# Nanobody variants against a metallopeptidase family protein

A phenylalanine sat at the centre of this binding site, offering its backbone for strand pairing while its ring lay beside the nonpolar face of a helix. It belonged to the target, a metallopeptidase family protein from Bacteria candidate phyla.

Target sequence: MDHKDFETLIADAVNSLPQSIRDKIRNVAFLVDENTMGNLLGLYHGVPNTHKPLYHPFLPDTITIYRKTIEQEARSAGEQLEKVVKRVVWHEIGHHLGFGEKKIRELEKKWAKEERI

Starting nanobody sequence: EVQLVESGGGVVQPGGSLRLSCAASGFNLRNSLLMWYRQAAGIERELIAAITINGATYYVDSVKGRFTISRDNSENTMYLQMNSLRAEDTGLYYCARIYVPPGDGRPEGGFGSWGQGTLVTVSS

Backbone model:
């Protein structure tokens, strides 16, 4: 799958979130990485938040999406690629919003109940 | 079709210099936030320098005064001049770019990409 098609899956995943969550997403960029880092599917990295008004506010938080690892996970699990991308994107959005792993899992279940078909 | 390709890595002695290049194809760098990241073995990538479309720059303290990020929009290339290299500068150096569309970026943010990395080794 080429880079632009993969970006479309990421955008669709973000747009599938409830509106109340989408309204809270601020200044984050999604970077597709063709390299691998172990078995990582995604990685959130924030610019130091405590000093953002004193730093260059143009520096966004980043969510790296590891395309090859995600494609392998989808094949291995027998899942549609779009579903794996959505799960990863939602998880990393949880980190952007400042939640820990346990809370993110709870929120993912809640968001899935609110998702439209 | 969108690619960032780093070059200029190599082996250098402490105190030496290297110039890294990041050539873009499939898009124009003119409207991108451009960044250099460094990854030492066993550590996650860290942002070390950034440059905006208007030329404003950012550096982490560990490289400030030694490294200079620049862009040449006519060559569609970004650079990192690295002087006074130290052993702790050893690692994979990645370029990255982010295009953030006009308007409200809150819901979606911008999209970007990573380069493949170029290895810098500083050893005596």

All structures were computed, and each change in binding reflects how a structure prediction model scored the interface, not a measurement. Residues are numbered sequentially along each chain rather than by an antibody scheme.

In the starting complex, the binder's CDR3 paired with a target strand through backbone hydrogen bonds, from G110 to target F30 and from G112 to target F30 and V32. Binder F111 rested against the helix, while binder I98 and W114 covered side chains of the strand. Binder R45 formed a salt bridge with target D33, and binder L33, L47, T52 and Y58 met the target loop spanning H56 to P60. Each design below was built on, and compared with, the best one so far, called the working design.

## R106L

The CDR3 mutation R106L was predicted to be beneficial. The arginine had placed its positive charge near target R26, whereas leucine lay against A11 and V14 of the target helix. Trading likely repulsion for nonpolar contact probably accounted for the gain. Elsewhere, binder A50 and Y99 gained packing, and binder L33 and T52 left target F58. This variant became the working design.

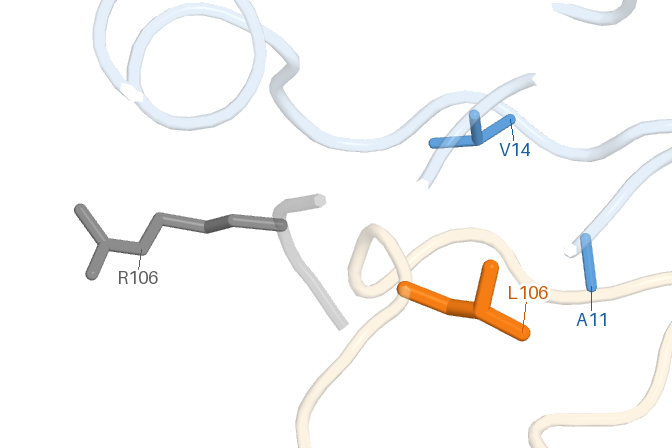
R106L beside target A11 and V14, with the old binder laid onto the new pose, the old side chain gray, the new one orange and target residues blue. Dashes in these pictures mark polar contacts in a single prediction; the text follows the consensus of the predictions, so the two can differ.

## G109Y

Introducing G109Y in CDR3 left the score about level. Glycine had only grazed the target, but tyrosine reached target V14, V28 and F30, and binder E108 and G110 gained backbone hydrogen bonds. However, binder I98 lost target L31 and binder Y99 lost target E7, so gains and losses may have cancelled. The working design was unchanged.

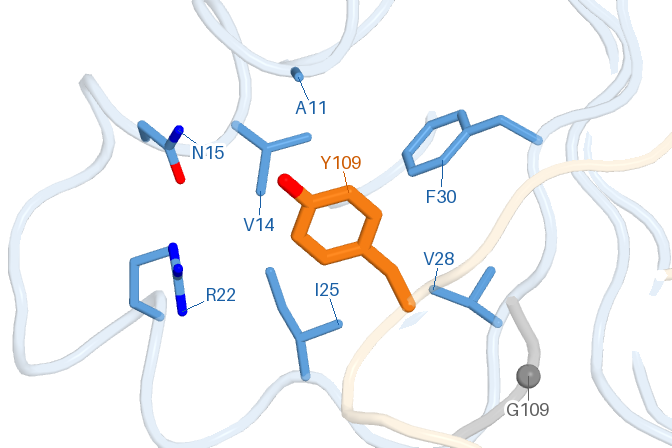
G109Y near target V14, V28 and F30, with the old binder superposed on the new pose.

## G110F

The design carrying G110F scored below the working design and was set aside. This CDR3 position kept its backbone bond to target F30, added one to target V28 and laid its ring on target A29. Farther away, binder A50, Y58 and Y99 each lost a contact, suggesting that the ring was accommodated at the expense of the wider interface.

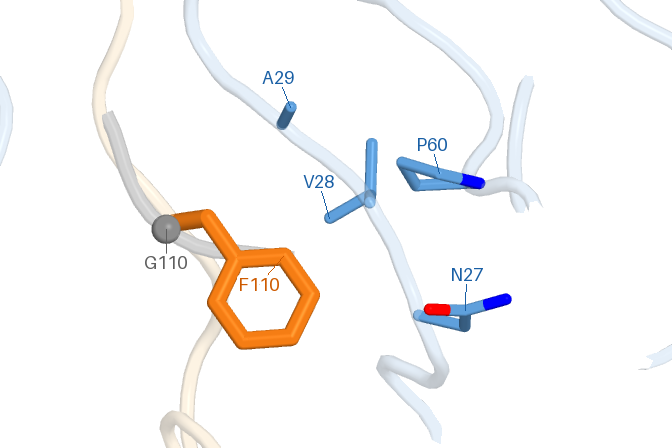
G110F with target N27, V28, A29 and P60.

## P107L and G112Y

Together, the CDR3 mutations P107L and G112Y made the nanobody far less likely to bind, by the model. Proline had touched target I25 and V28, and glycine had paired with the target strand. The variant could not be placed reliably, so its contacts offered no explanation, and neither mutation could be blamed alone. Both were dropped.

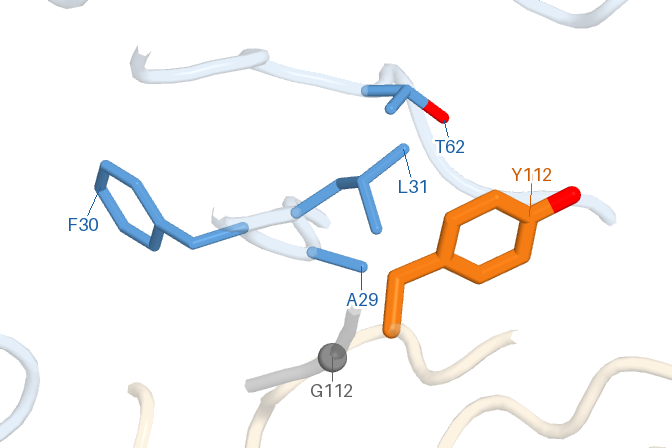
G112Y with target A29, F30, L31 and T62.

## Y58R

In CDR2, Y58R was predicted to be neutral. Tyrosine had leaned on target H56 and L59; arginine lay against target F58 instead. Binder T52 regained target F58 as binder A50 lost target L59. This loop apparently accepted either arrangement, and the working design kept its tyrosine.

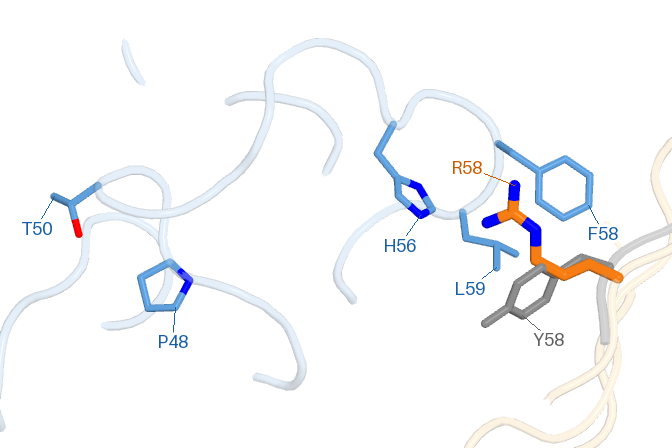
Y58R beside target H56, F58 and L59.

## G110L and S113I

The CDR3 pair G110L and S113I scored on a par with the working design. Leucine covered target A29 and added a backbone bond to target V28, while isoleucine settled against target H3, which serine had scarcely reached. The loss of binder Y99's contacts with target E7 may have offset these additions. Neither mutation was kept.

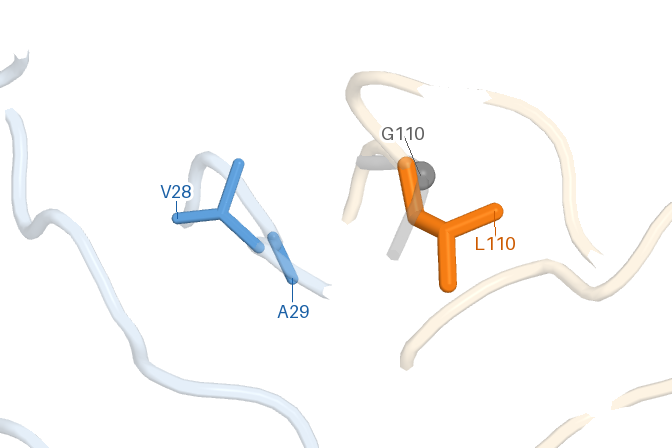
G110L with target V28 and A29.

## Y58W and G110R

Combining Y58W in CDR2 with G110R in CDR3 gave a design that was inferior by the score. Tryptophan retained the contacts with target H56 and L59, and arginine touched target A29 while preserving the bond to target F30. The binder shifted, however, and its W114 lost a backbone bond to target V32 as its Y99 left target E7. Poorer strand pairing was a plausible cause, and the pair was discarded.

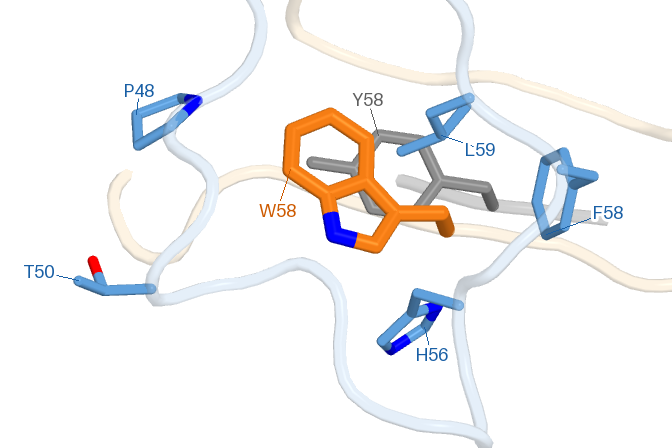
Y58W beside target H56, F58 and L59.

## P107L and F111R

With P107L and F111R in CDR3, the nanobody was expected to be a much weaker binder. Phenylalanine had nestled among target E7, I10, A11 and F30, a surface that arginine only skimmed. Leucine likewise failed to reproduce proline's packing on target I25 and V28. Lost nonpolar contact probably outweighed a new salt bridge from binder R97 to target E7, although each mutation's share was unknown. The working design stood.

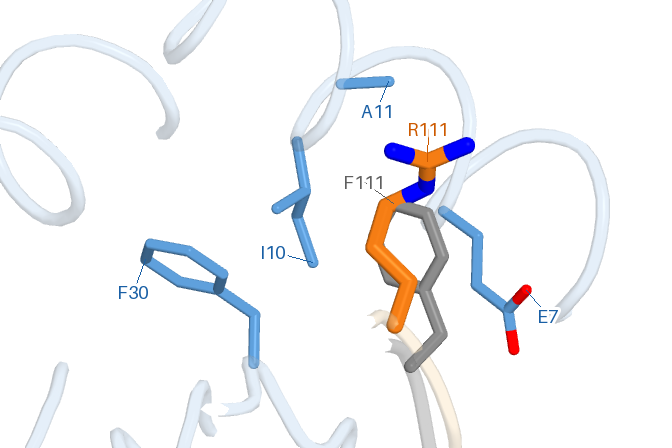
F111R with target E7, I10, A11 and F30.

## Y58L and G110I

The combination of Y58L and G110I scored far below the working design and was not retained. Leucine met target H56 and L59 as tyrosine had, and isoleucine added contact with target A29 while keeping the backbone bond. Binder Y99 lost target E7, but that had also happened in neutral designs. The contacts did not explain so large a drop.

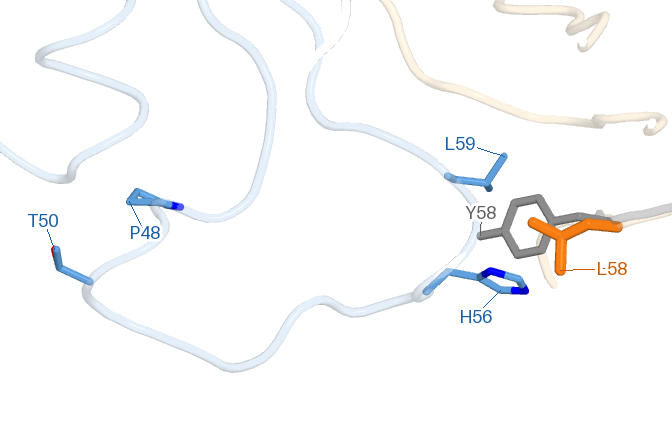
Y58L with target P48, T50, H56 and L59.

## G109F and G112M

The CDR3 mutations G109F and G112M were jointly predicted to be deleterious. Unlike glycine, phenylalanine spread over target A11, V14, V28 and F30. Methionine pressed on target L31, but its backbone no longer bonded to target V32. The binder moved, breaking the salt bridge between its R45 and target D33. The displacement seemed to cost more than the packing supplied, and neither mutation went forward.

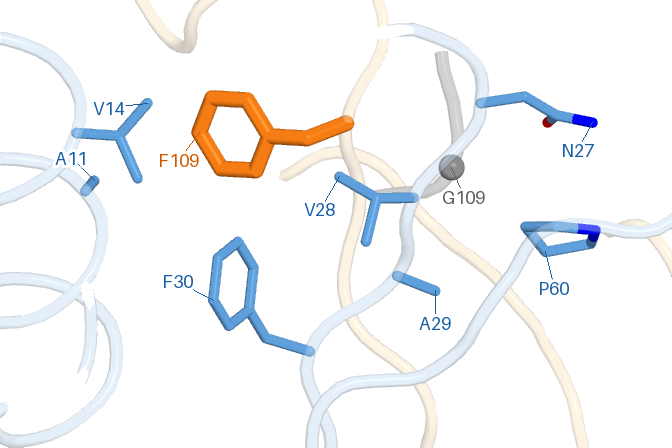
G109F near target A11, V14, V28 and F30.

## P102G and E108F

Making P102G and E108F in CDR3 produced no appreciable change in score. Position 102 had no consistent target contact with either residue. Glutamate had merely brushed target N27, whereas phenylalanine lay on target A11, V14 and F30. Replacing proline with glycine may have loosened the loop and offset that packing, but the effects were not separated. The working design remained as before.

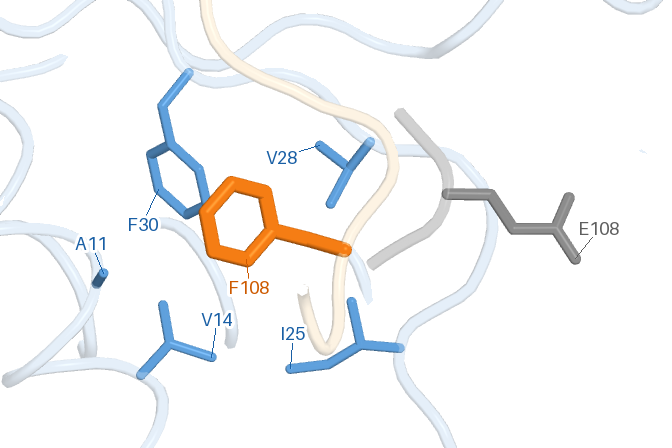
E108F near target A11, V14 and F30, with the old binder superposed on the new pose.

## L33I and G109Y

Pairing L33I in CDR1 with G109Y in CDR3 gave a design that was superior by the score. Tyrosine again covered target V14, V28 and F30, and binder E108 and G110 formed backbone bonds to target N27 and V28, respectively. Isoleucine made less contact with target L59 and P60 than leucine had.

Because G109Y alone had been neutral, L33I evidently mattered, either by itself or in combination. One possible reason was that binder I98 kept its contact with target L31 this time. Both mutations joined R106L in the working design.

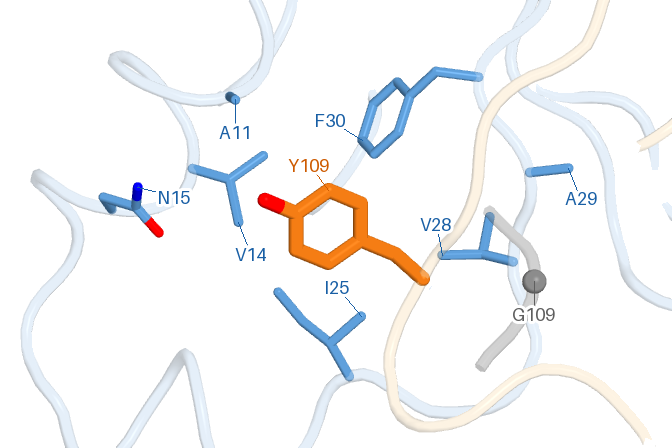
G109Y near target V14, N15, V28 and F30.

## F111V

The CDR3 mutation F111V was neutral by the score. Valine gave up target A11 but still packed against target E7, I10 and F30, and binder R97 gained a salt bridge to target E7. An aromatic ring therefore appeared dispensable when a nonpolar side chain remained. The working design retained F111.

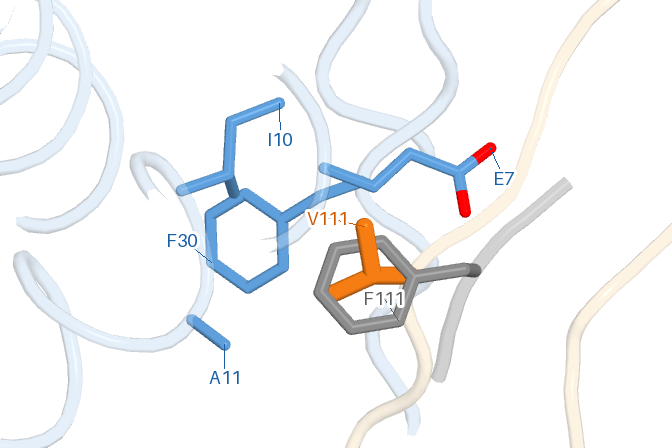
F111V with target E7, I10, A11 and F30.

## G112K and S113F

The neighbouring CDR3 mutations G112K and S113F were predicted to be strongly deleterious. Lysine lay across target A29 and L31, where glycine had no side chain to fit, and phenylalanine improved on serine's slight contact with target H3. The binder shifted, and its R45 and W114 both lost their hold on target D33. Crowding against the strand was a likely cause, and the pair was rejected.

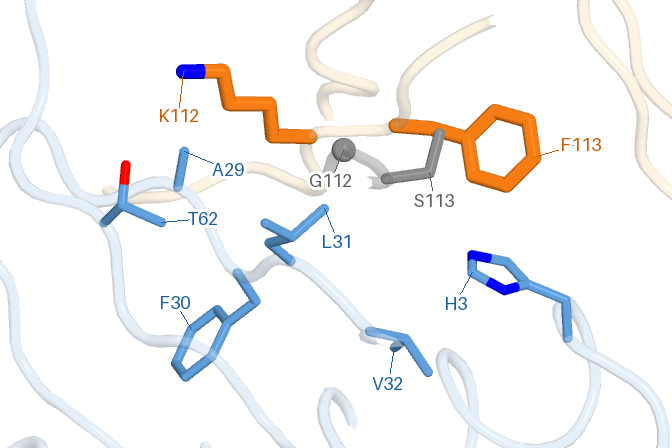
G112K and S113F near target H3, A29, F30, L31 and V32.

## G112I

On its own, G112I scored far below the working design. Isoleucine kept the backbone bond to target F30 and pressed against target A29 and L31, but the binder moved and its W114 lost a hydrogen bond to target T64. This single mutation isolated position 112. Since designs with tyrosine, methionine or lysine there had also fallen, the paired strands probably left no room for a bulky side chain. Glycine stayed.

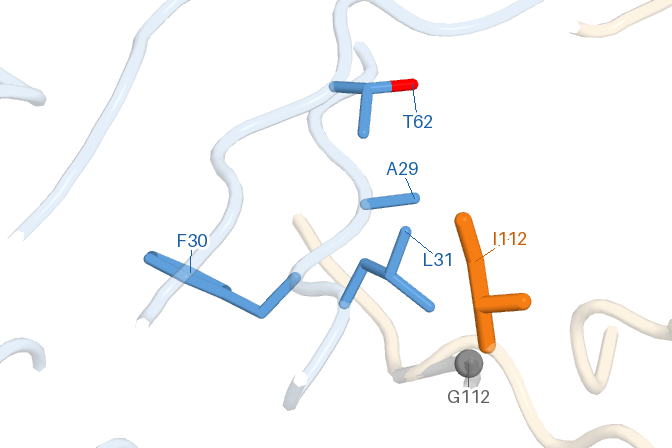
G112I with target A29, F30, L31 and T62.

## E108F and S113F

With E108F and S113F in CDR3, the nanobody was expected to be a stronger binder. Position 108 exchanged a backbone bond to target N27 for packing on target A11, V14 and F30. Binder F113 covered target H3 and V32, which serine had hardly touched. Binder Y109 gave up target V14 and F30, while binder P107 gained target V14 and R22. Fuller coverage at both ends of the paired strand may have produced the gain, though neither mutation was tested alone. Both were kept.

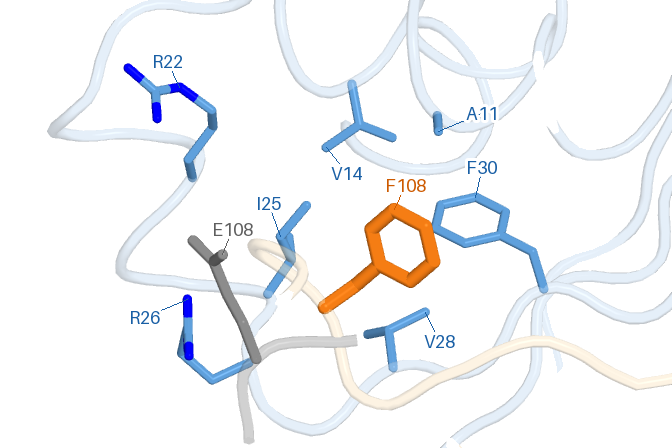
E108F near target A11, V14, V28 and F30.

## What this target wants from a binder

The best design carried L33I, R106L, E108F, G109Y and S113F. It scored far above the starting nanobody, and its interface was predicted with confidence.

Final nanobody sequence: EVQLVESGGGVVQPGGSLRLSCAASGFNLRNSILMWYRQAAGIERELIAAITINGATYYVDSVKGRFTISRDNSENTMYLQMNSLRAEDTGLYYCARIYVPPGDGLPFYGFGFWGQGTLVTVSS

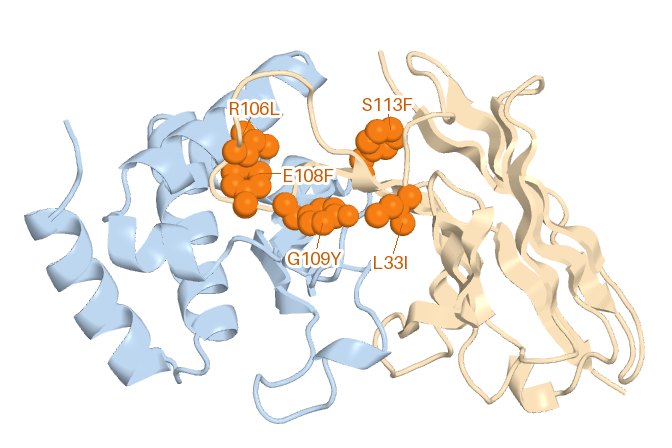
The whole final complex, with the target pale blue, the binder pale orange and the side chains that differ from the start as orange spheres.

The predictions favored a CDR3 that paired its backbone with the target from R26 to V32, through binder Y109, G110 and G112 and continuing into framework W114. Binder I98 and W114 supplied nonpolar cover for target L31, and binder R45 supplied a positive charge for target D33.

On the patch formed by target A11, V14 and F30, the model preferred nonpolar side chains, ultimately binder F108, with binder Y109 lying alongside on target V28, A29 and P60. Binder position 111 accepted phenylalanine or valine, and a ring at position 113 suited target H3 and V32. The added aromatic residues scored higher only in particular combinations, so extra contact alone was a poor guide. Binder position 58 tolerated tyrosine or arginine.

The predictions argued against a positive charge at binder position 106, near target R26, and against giving up the packing at binder positions 107 and 111 together. Glycine was the safest choice at binder position 110, where only leucine, accompanied by S113I, broke even. Most consistently, they favored glycine at binder position 112, where every design with a larger residue scored lower.